# Editing a nanobody against Tegacovirus non-structural protein 3a

The target is non-structural protein 3a from Tegacovirus.

Target sequence, possibly a single domain: MDIVKSIYTSVDAVLDELDCAYFAVTLKVEFKTGKLLVCIGFGDTLLAAKDKAYAKLGLSIIEEVNSHIVV

Starting nanobody, numbered sequentially along the chain: EVQLLESGGGEVQPGGSLRLSCAASGFTLRTYSVSWYRQAPGKQREWVSTIFLGSITLYAESVKGRFTISRDNAKNTLYLQMSSLRAEDTAVYYCAKHPSPDGTLYLTDIDYWGQGTLVTVKP

Folding the sequences together gives this model.
């Protein structure tokens, strides 16, 4: 069951309060129901930030599927 | 008590600029995602822009490149700088607080709204 209509991805390199660089991966997700979800993952590498953002998306998809399977 | 109070609305010519303010109280603006929405006469309220933790920003396609969302954490105030205004931007503009402070949120999940400020772009 594919409940996702679209995903837009952006990447930012960001400085923290101590001028240490990190990455932010932002997923803007539209579900077929019309709901708009934003997941942001942060990491010291692009891969780490991406993995965290998609992990959050995965959890949110599971919650959306479960909310449609109510007995 | 959470309150959001918009100001800065008014009449402006096409191509003009305007800055909206949203004074927040009852919560720390820095720790939550906050948004601007707008509602034109006879239309549903539509999302305009959101500022997230880490100062990550998102914009609706219709305003991208023309509007800038920002915040001043010392004044606990959210801003929307609008430029290159068009007649289609005429609406009541609302600021909105999202309930979750983390990096995952539904844009339509709003726990508090402001009362709105009217922006009119004259033909």
């Amino acid at each position: 069951m594919d409940i996702v209509k679209s995903i837009y991805t952006s990447v930012d390199a960001v400085l923290d309060e101590l001028d240490c660089a990190y990455f932010a991966v932002t997923l803007k997700v539209e579900f077929k129901t019309g709901k708009l979800l934003v997941c942001i993952g942060f990491g010291d590498t692009l891969l780490a930030a991406k993995d965290k953002a998609y992990a959050k998306l995965g959890l949110s998809i599971i919650e959306e599927v479960n909310s449609h399977i109510v007995v | 008590e959470v309150q959001l109070l918009e100001s800065g609305g008014g009449e402006v010519q096409p191509g003009g600029s305007l800055r909206l303010s949203c004074a927040a109280s009852g919560f720390t603006l820095r720790t939550y995602s906050v948004s601007w929405y707008r509602q034109a006469p006879g239309k549903q309220r539509e999302w305009v822009s959101t500022i997230f933790l880490g100062s990550i920003t998102l914009y609706a396609e219709s305003v991208k490149g023309r509007f800038t969302i920002s915040r001043d954490n010392a004044k606990n105030t959210l801003y929307l700088q609008m430029s290159s205004l068009r007649a289609e931007d005429t609406a009541v503009y609302y600021c909105a607080k999202h309930p979750s402070p983390d990096g995952t949120l539904y844009l339509t999940d709003i726990d508090y709204w402001g009362q709105g400020t009217l922006v009119t772009v004259k033909p």

All structures and binding outcomes here come from computation, and none has been measured.

## CDR3 and its neighbours along the target strand

The first mutant, L105->Y, is expected to reduce affinity relative to the starting design, which remains the reference. In the binder's CDR3, L105 makes a backbone-to-backbone hydrogen bond with target V38. With tyrosine, the complex cannot be modelled confidently. Tyrosine offers the same backbone groups, so the difficulty may lie in fitting its larger ring beside the target strand.

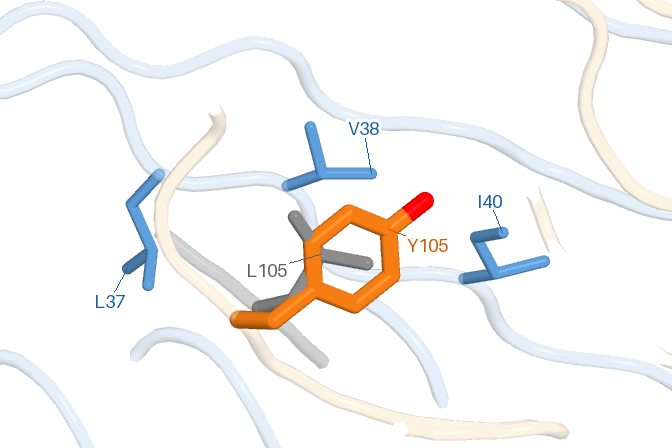
Binder edit L105->Y, with the old side chain in gray, the new one in orange, and target L37, V38 and I40 in blue. Dashes in these pictures mark polar contacts in a single prediction; the text goes by what most predictions agree on, which may be fewer bonds.

Lower affinity is also expected for G103->L/L105->I/Y106->F/L107->I. In the reference, binder G103, L105 and L107 pair their backbones with target I40, V38 and L36, while binder Y106 lies against target F31, K35 and L37 and hydrogen-bonds to E64. The mutant has no reliable placement. Phenylalanine lacks the tyrosine hydroxyl, and the other edits change bulk or branching along the pairing, but their effects cannot be separated.

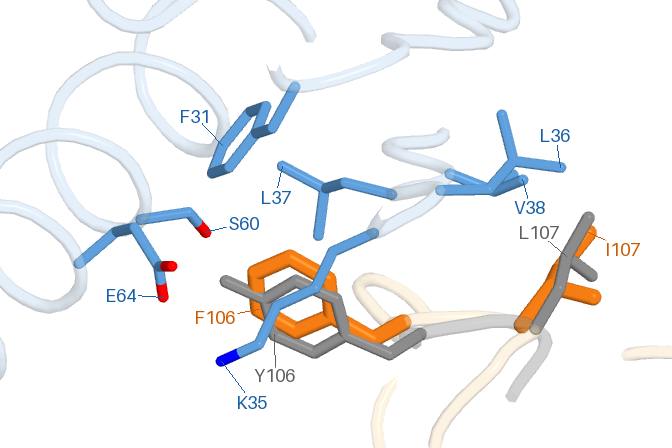
Binder edits Y106->F/L107->I beside target F31, K35, L36, L37, V38 and E64.

In CDR2, I56->L is expected to reduce affinity. Binder I56 rests against target D12, A24 and I40, whereas the leucine version yields no dependable pose. The two side chains are isomers, which suggests that this patch is sensitive to where the side chain branches.

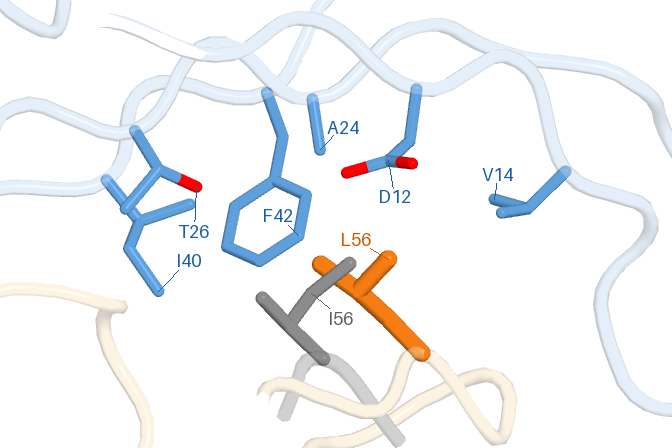
Binder edit I56->L among target D12, V14, A24, T26, I40 and F42.

T108->E is expected to enhance affinity, and this mutant becomes the reference. T108, in the binder's CDR3, has no lasting contact with the target, while the longer glutamate just reaches target K35 and L36. The contact is light, but a negative charge near the lysine plausibly adds attraction at this end of the paired strands.

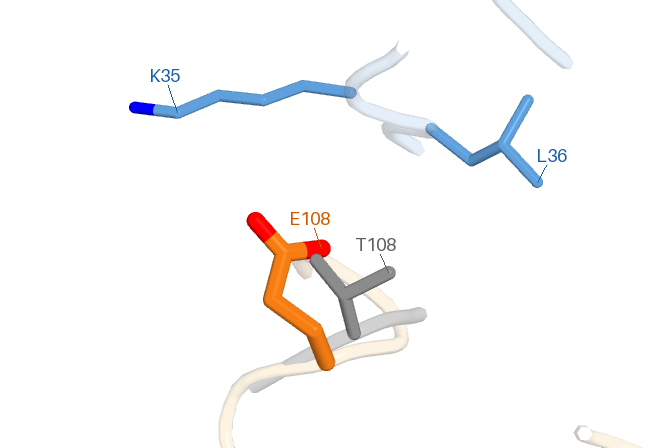
Binder edit T108->E next to target K35 and L36.

For I56->L/Y106->H, a large drop in affinity is expected, and neither edit is kept. No trustworthy pose emerges to show what becomes of the I56 contacts or of binder Y106's fit against target F31, K35, L37 and E64. I56->L was already unfavorable alone, on the earlier reference. The steeper fall here hints that the smaller, more polar histidine ring adds a cost of its own.

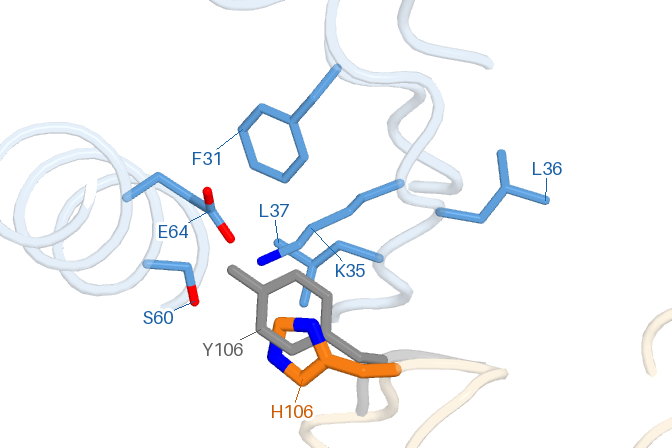
Binder edit Y106->H, laid onto the earlier design's pose, with target F31, K35, L37 and E64.

## The aromatic patch around target F42

The pair L53->I/G54->R is expected to enhance affinity and is carried forward. Binder L53 only grazes target F42, and G54 only grazes Y22 and F42. After the edits, I53 settles against F42 and R54 lies against both rings. Arginine's long chain and flat guanidinium group suit aromatic surfaces, which may explain part of the gain, though this mutant isolates neither edit. Elsewhere, binder W47 and L58 pick up contact with target K28 and binder K64 hydrogen-bonds to target Y8, while binder Y106 loses its packing against target E64 but keeps the hydrogen bond.

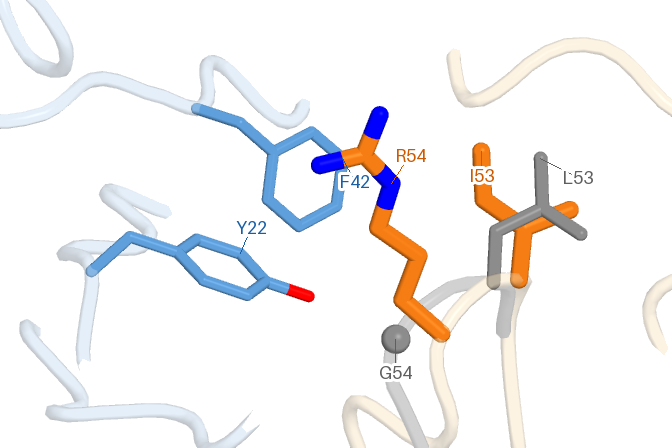
Binder edits L53->I/G54->R with target Y22 and F42.

G103->W is expected to reduce affinity, so glycine stays. Tryptophan reaches target F42, but the backbone hydrogen bond to target I40 disappears and the binder adopts a different pose. The indole is probably too bulky to fit while the backbones remain paired there.

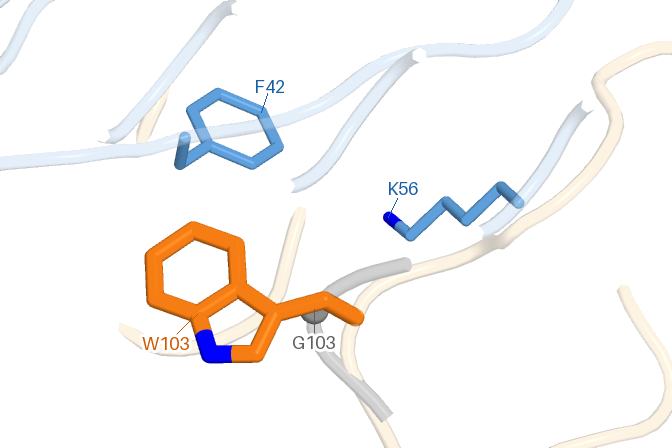
Binder edit G103->W near target F42 and K56, with the old binder laid onto the new pose.

## CDR2 and CDR3 across target L36, V38 and I40

Affinity is expected to fall sharply with I53->V/L58->I/Y106->G/L107->D, and the reference is unchanged. The mutant cannot be placed with confidence. Glycine removes the ring that covers target F31, K35 and L37, and aspartate puts a charge where binder L107 meets the nonpolar target L36 and V38. These look more disruptive than the conservative CDR2 edits, which face target F42, T26 and K28, but any of the four could contribute.

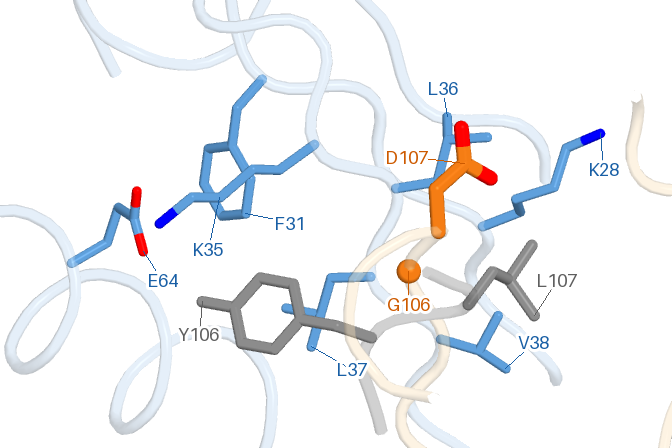
Binder edits Y106->G/L107->D, laid onto the earlier design's pose, with target F31, K35, L36, L37 and V38.

The single edit F52->V is expected to reduce affinity and is set aside. Binder F52 spans target V38 and I40, while valine reaches only I40. Binder L105 now leans on V38, but W47 and L58 lose target K28, and binder K64 loses its hydrogen bond to target Y8. A short side chain seems to leave this hydrophobic surface underfilled and may loosen the surrounding fit.

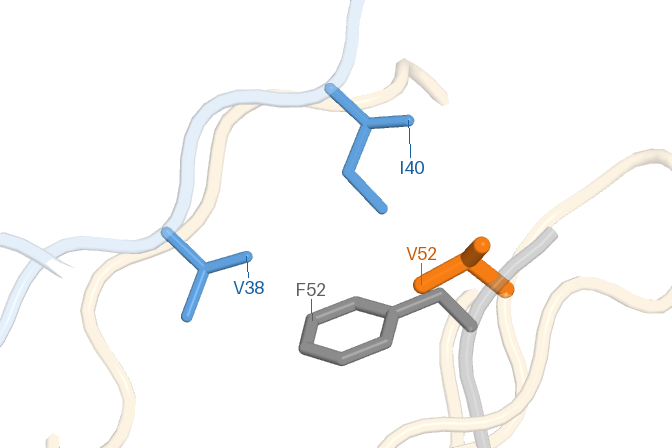
Binder edit F52->V opposite target V38 and I40.

R54->Q/G103->I/L107->N/E108->Y is expected to reduce affinity greatly, and none of it is retained. With no credible pose for the mutant, only the old contacts offer clues. Binder R54 lies on target Y22 and F42, G103 pairs with target I40, and L107 covers target L36 and V38. In this reference, binder E108 also rests against target K35 and hydrogen-bonds to the L36 backbone. Lost charge, crowding and lost hydrophobic contact are all possible causes.

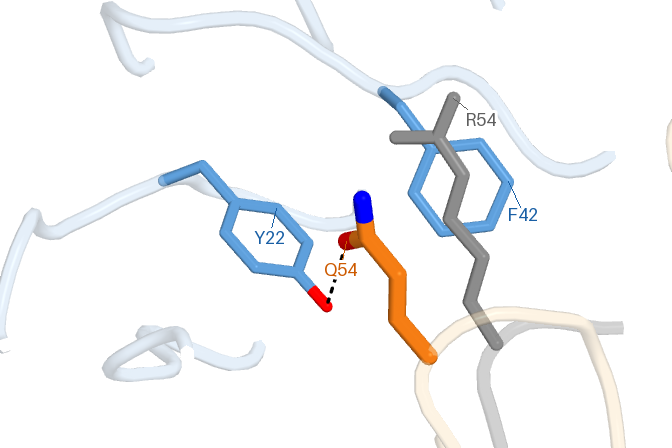
Binder edit R54->Q beside target Y22 and F42.

With S55->G/P101->G/G103->D/Y106->W, affinity is expected to rise, making this the new reference. Binder D103 keeps the backbone bond to target I40, adds packing against I40 and F42, and forms a salt bridge with target K56 on a helix. Position 103 can therefore hold a side chain, perhaps best when it is short and has a charged partner. Binder W106 gives up tyrosine's hydrogen bond but spreads over target F31, K35, L36, L37 and E64.

Neither new glycine makes steady contact, though both could alter loop shape. Meanwhile binder I53, R54 and I56 lose contact with target F42, Y22 and A24, respectively. The gain belongs to the four edits as a set.

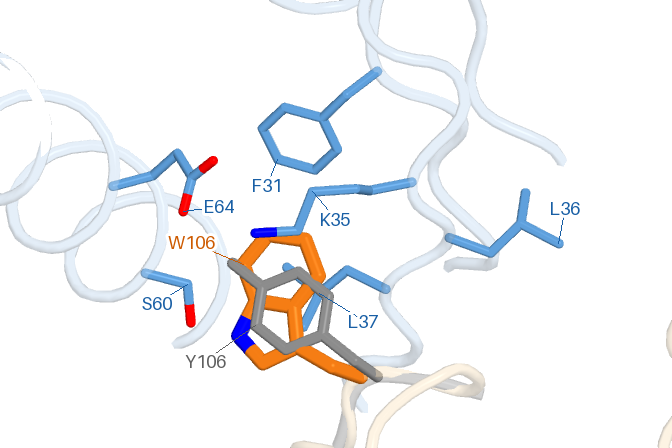
Binder edit Y106->W among target F31, K35, L36, L37, S60 and E64.

A large loss of affinity is expected from F52->L, so phenylalanine remains. Like valine, leucine keeps target I40 but loses V38. Binder I56 also comes away from target D12, and binder D103 no longer packs against I40. Both aliphatic replacements miss the same residue, suggesting that the position needs the reach and flat face of a ring.

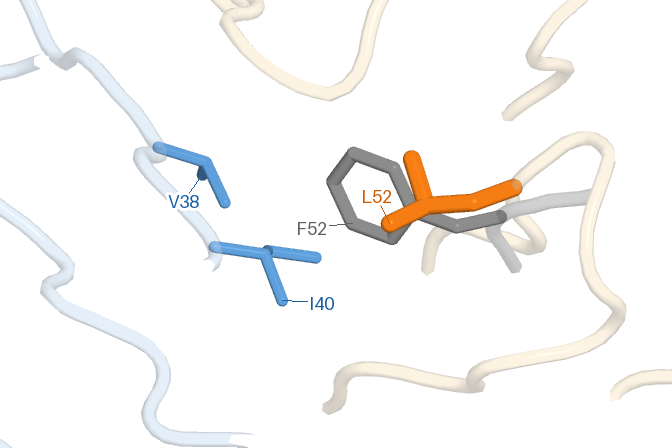
Binder edit F52->L with target V38 and I40.

L105->S is expected to reduce affinity steeply and is not adopted. The backbone hydrogen bond to target V38 survives, and binder I56 even regains target A24, so the contacts do not explain the result. Since tyrosine is also disfavored here, a medium-sized hydrophobic side chain may help hold CDR3 in shape.

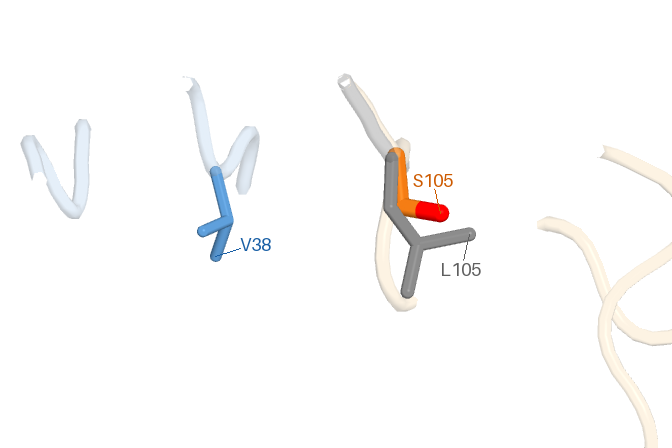
Binder edit L105->S next to target V38.

## CDR2 from target K28 to F42

The mutant F52->M/R54->G/I56->Q/L58->D is expected to have much lower affinity, leaving the reference in place. Binder F52 covers target V38 and I40, R54 meets F42, I56 meets D12, I40 and F42, and L58 meets T26 and V38. Once all four change, no convincing complex is predicted. Polar or charged groups at 56 and 58 probably suit this largely nonpolar face poorly, although no single edit can be blamed.

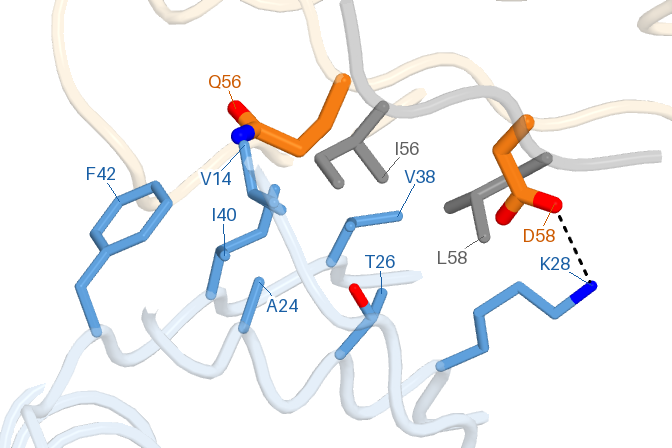
Binder edits I56->Q/L58->D facing target V14, A24, T26, K28, V38, I40 and F42.

L58->V is expected to enhance affinity and joins the reference. Valine keeps target V38 and trades T26 for K28. Binder E61 gains a salt bridge with target K28 and binder I56 regains target A24, while binder W106 loses target L36. The shorter side chain may let this edge of the nanobody sit closer while preserving hydrophobic contact.

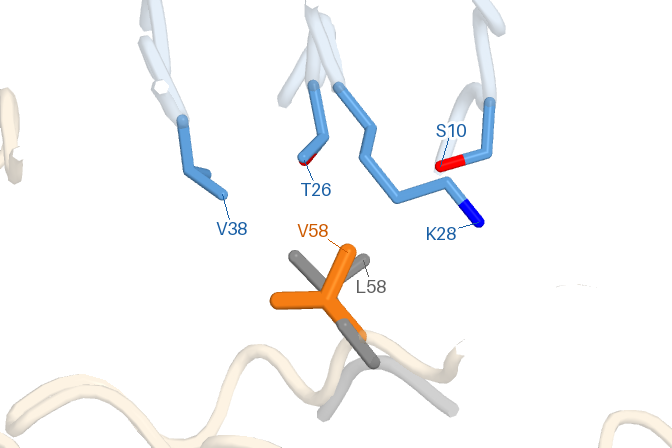
Binder edit L58->V among target S10, T26, K28 and V38.

The reversion R54->G is expected to reduce affinity, so arginine is kept. Binder R54 lies against target F42, whereas glycine makes no sustained contact, and binder I56 again loses target A24. Changed alone here, the arginine appears to contribute in its own right, probably by covering the aromatic ring.

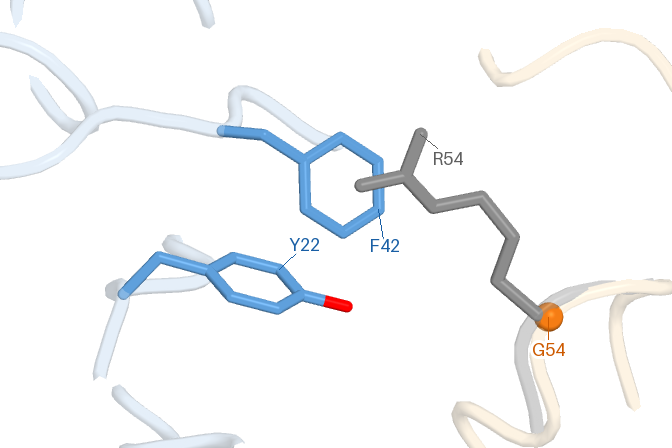
Binder edit R54->G near target Y22 and F42.

## The whole interface

The best design overall is the reference established by L58->V. It carries L53->I/G54->R/S55->G/L58->V/P101->G/G103->D/Y106->W/T108->E, has a confidently modelled interface, and is expected to have far higher affinity than the starting nanobody.

Final sequence: EVQLLESGGGEVQPGGSLRLSCAASGFTLRTYSVSWYRQAPGKQREWVSTIFIRGITVYAESVKGRFTISRDNAKNTLYLQMSSLRAEDTAVYYCAKHPSGDDTLWLEDIDYWGQGTLVTVKP

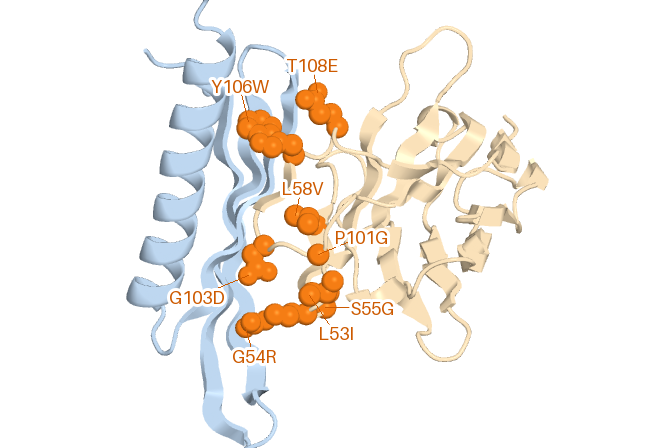
The final complex, with the target in pale blue, the binder in pale orange, and side chains that differ from the start as orange spheres.

The predictions favor a binder whose CDR3 runs alongside the target strand, with the backbones of positions 103, 105 and 107 bonded to target I40, V38 and L36. They favor leucine at 105, and every improved design keeps leucine at 107 and a large aromatic at 106, facing target F31, K35 and L37. Acidic residues flank this stretch, with binder D103 meeting target K56 and binder E108 meeting target K35. E108 has support as a single edit, whereas D103 and W106 are supported only as part of a group.

In CDR2, the predictions favor closely matched shapes: phenylalanine at 52 across target V38 and I40, arginine at 54 against target F42, and isoleucine at 56 over target D12, A24, I40 and F42. A compact valine at 58 suits the area around target K28, which binder W47, Y59 and E61 also engage.

The changes to avoid, by these predictions, are smaller aliphatic residues at 52, glycine at 54, leucine at 56, tryptophan at 103, and serine or tyrosine at 105. With less certainty, because the evidence comes from combined edits, they also argue against shrinking the ring at 106 or placing polar or charged side chains at 56, 58 and 107.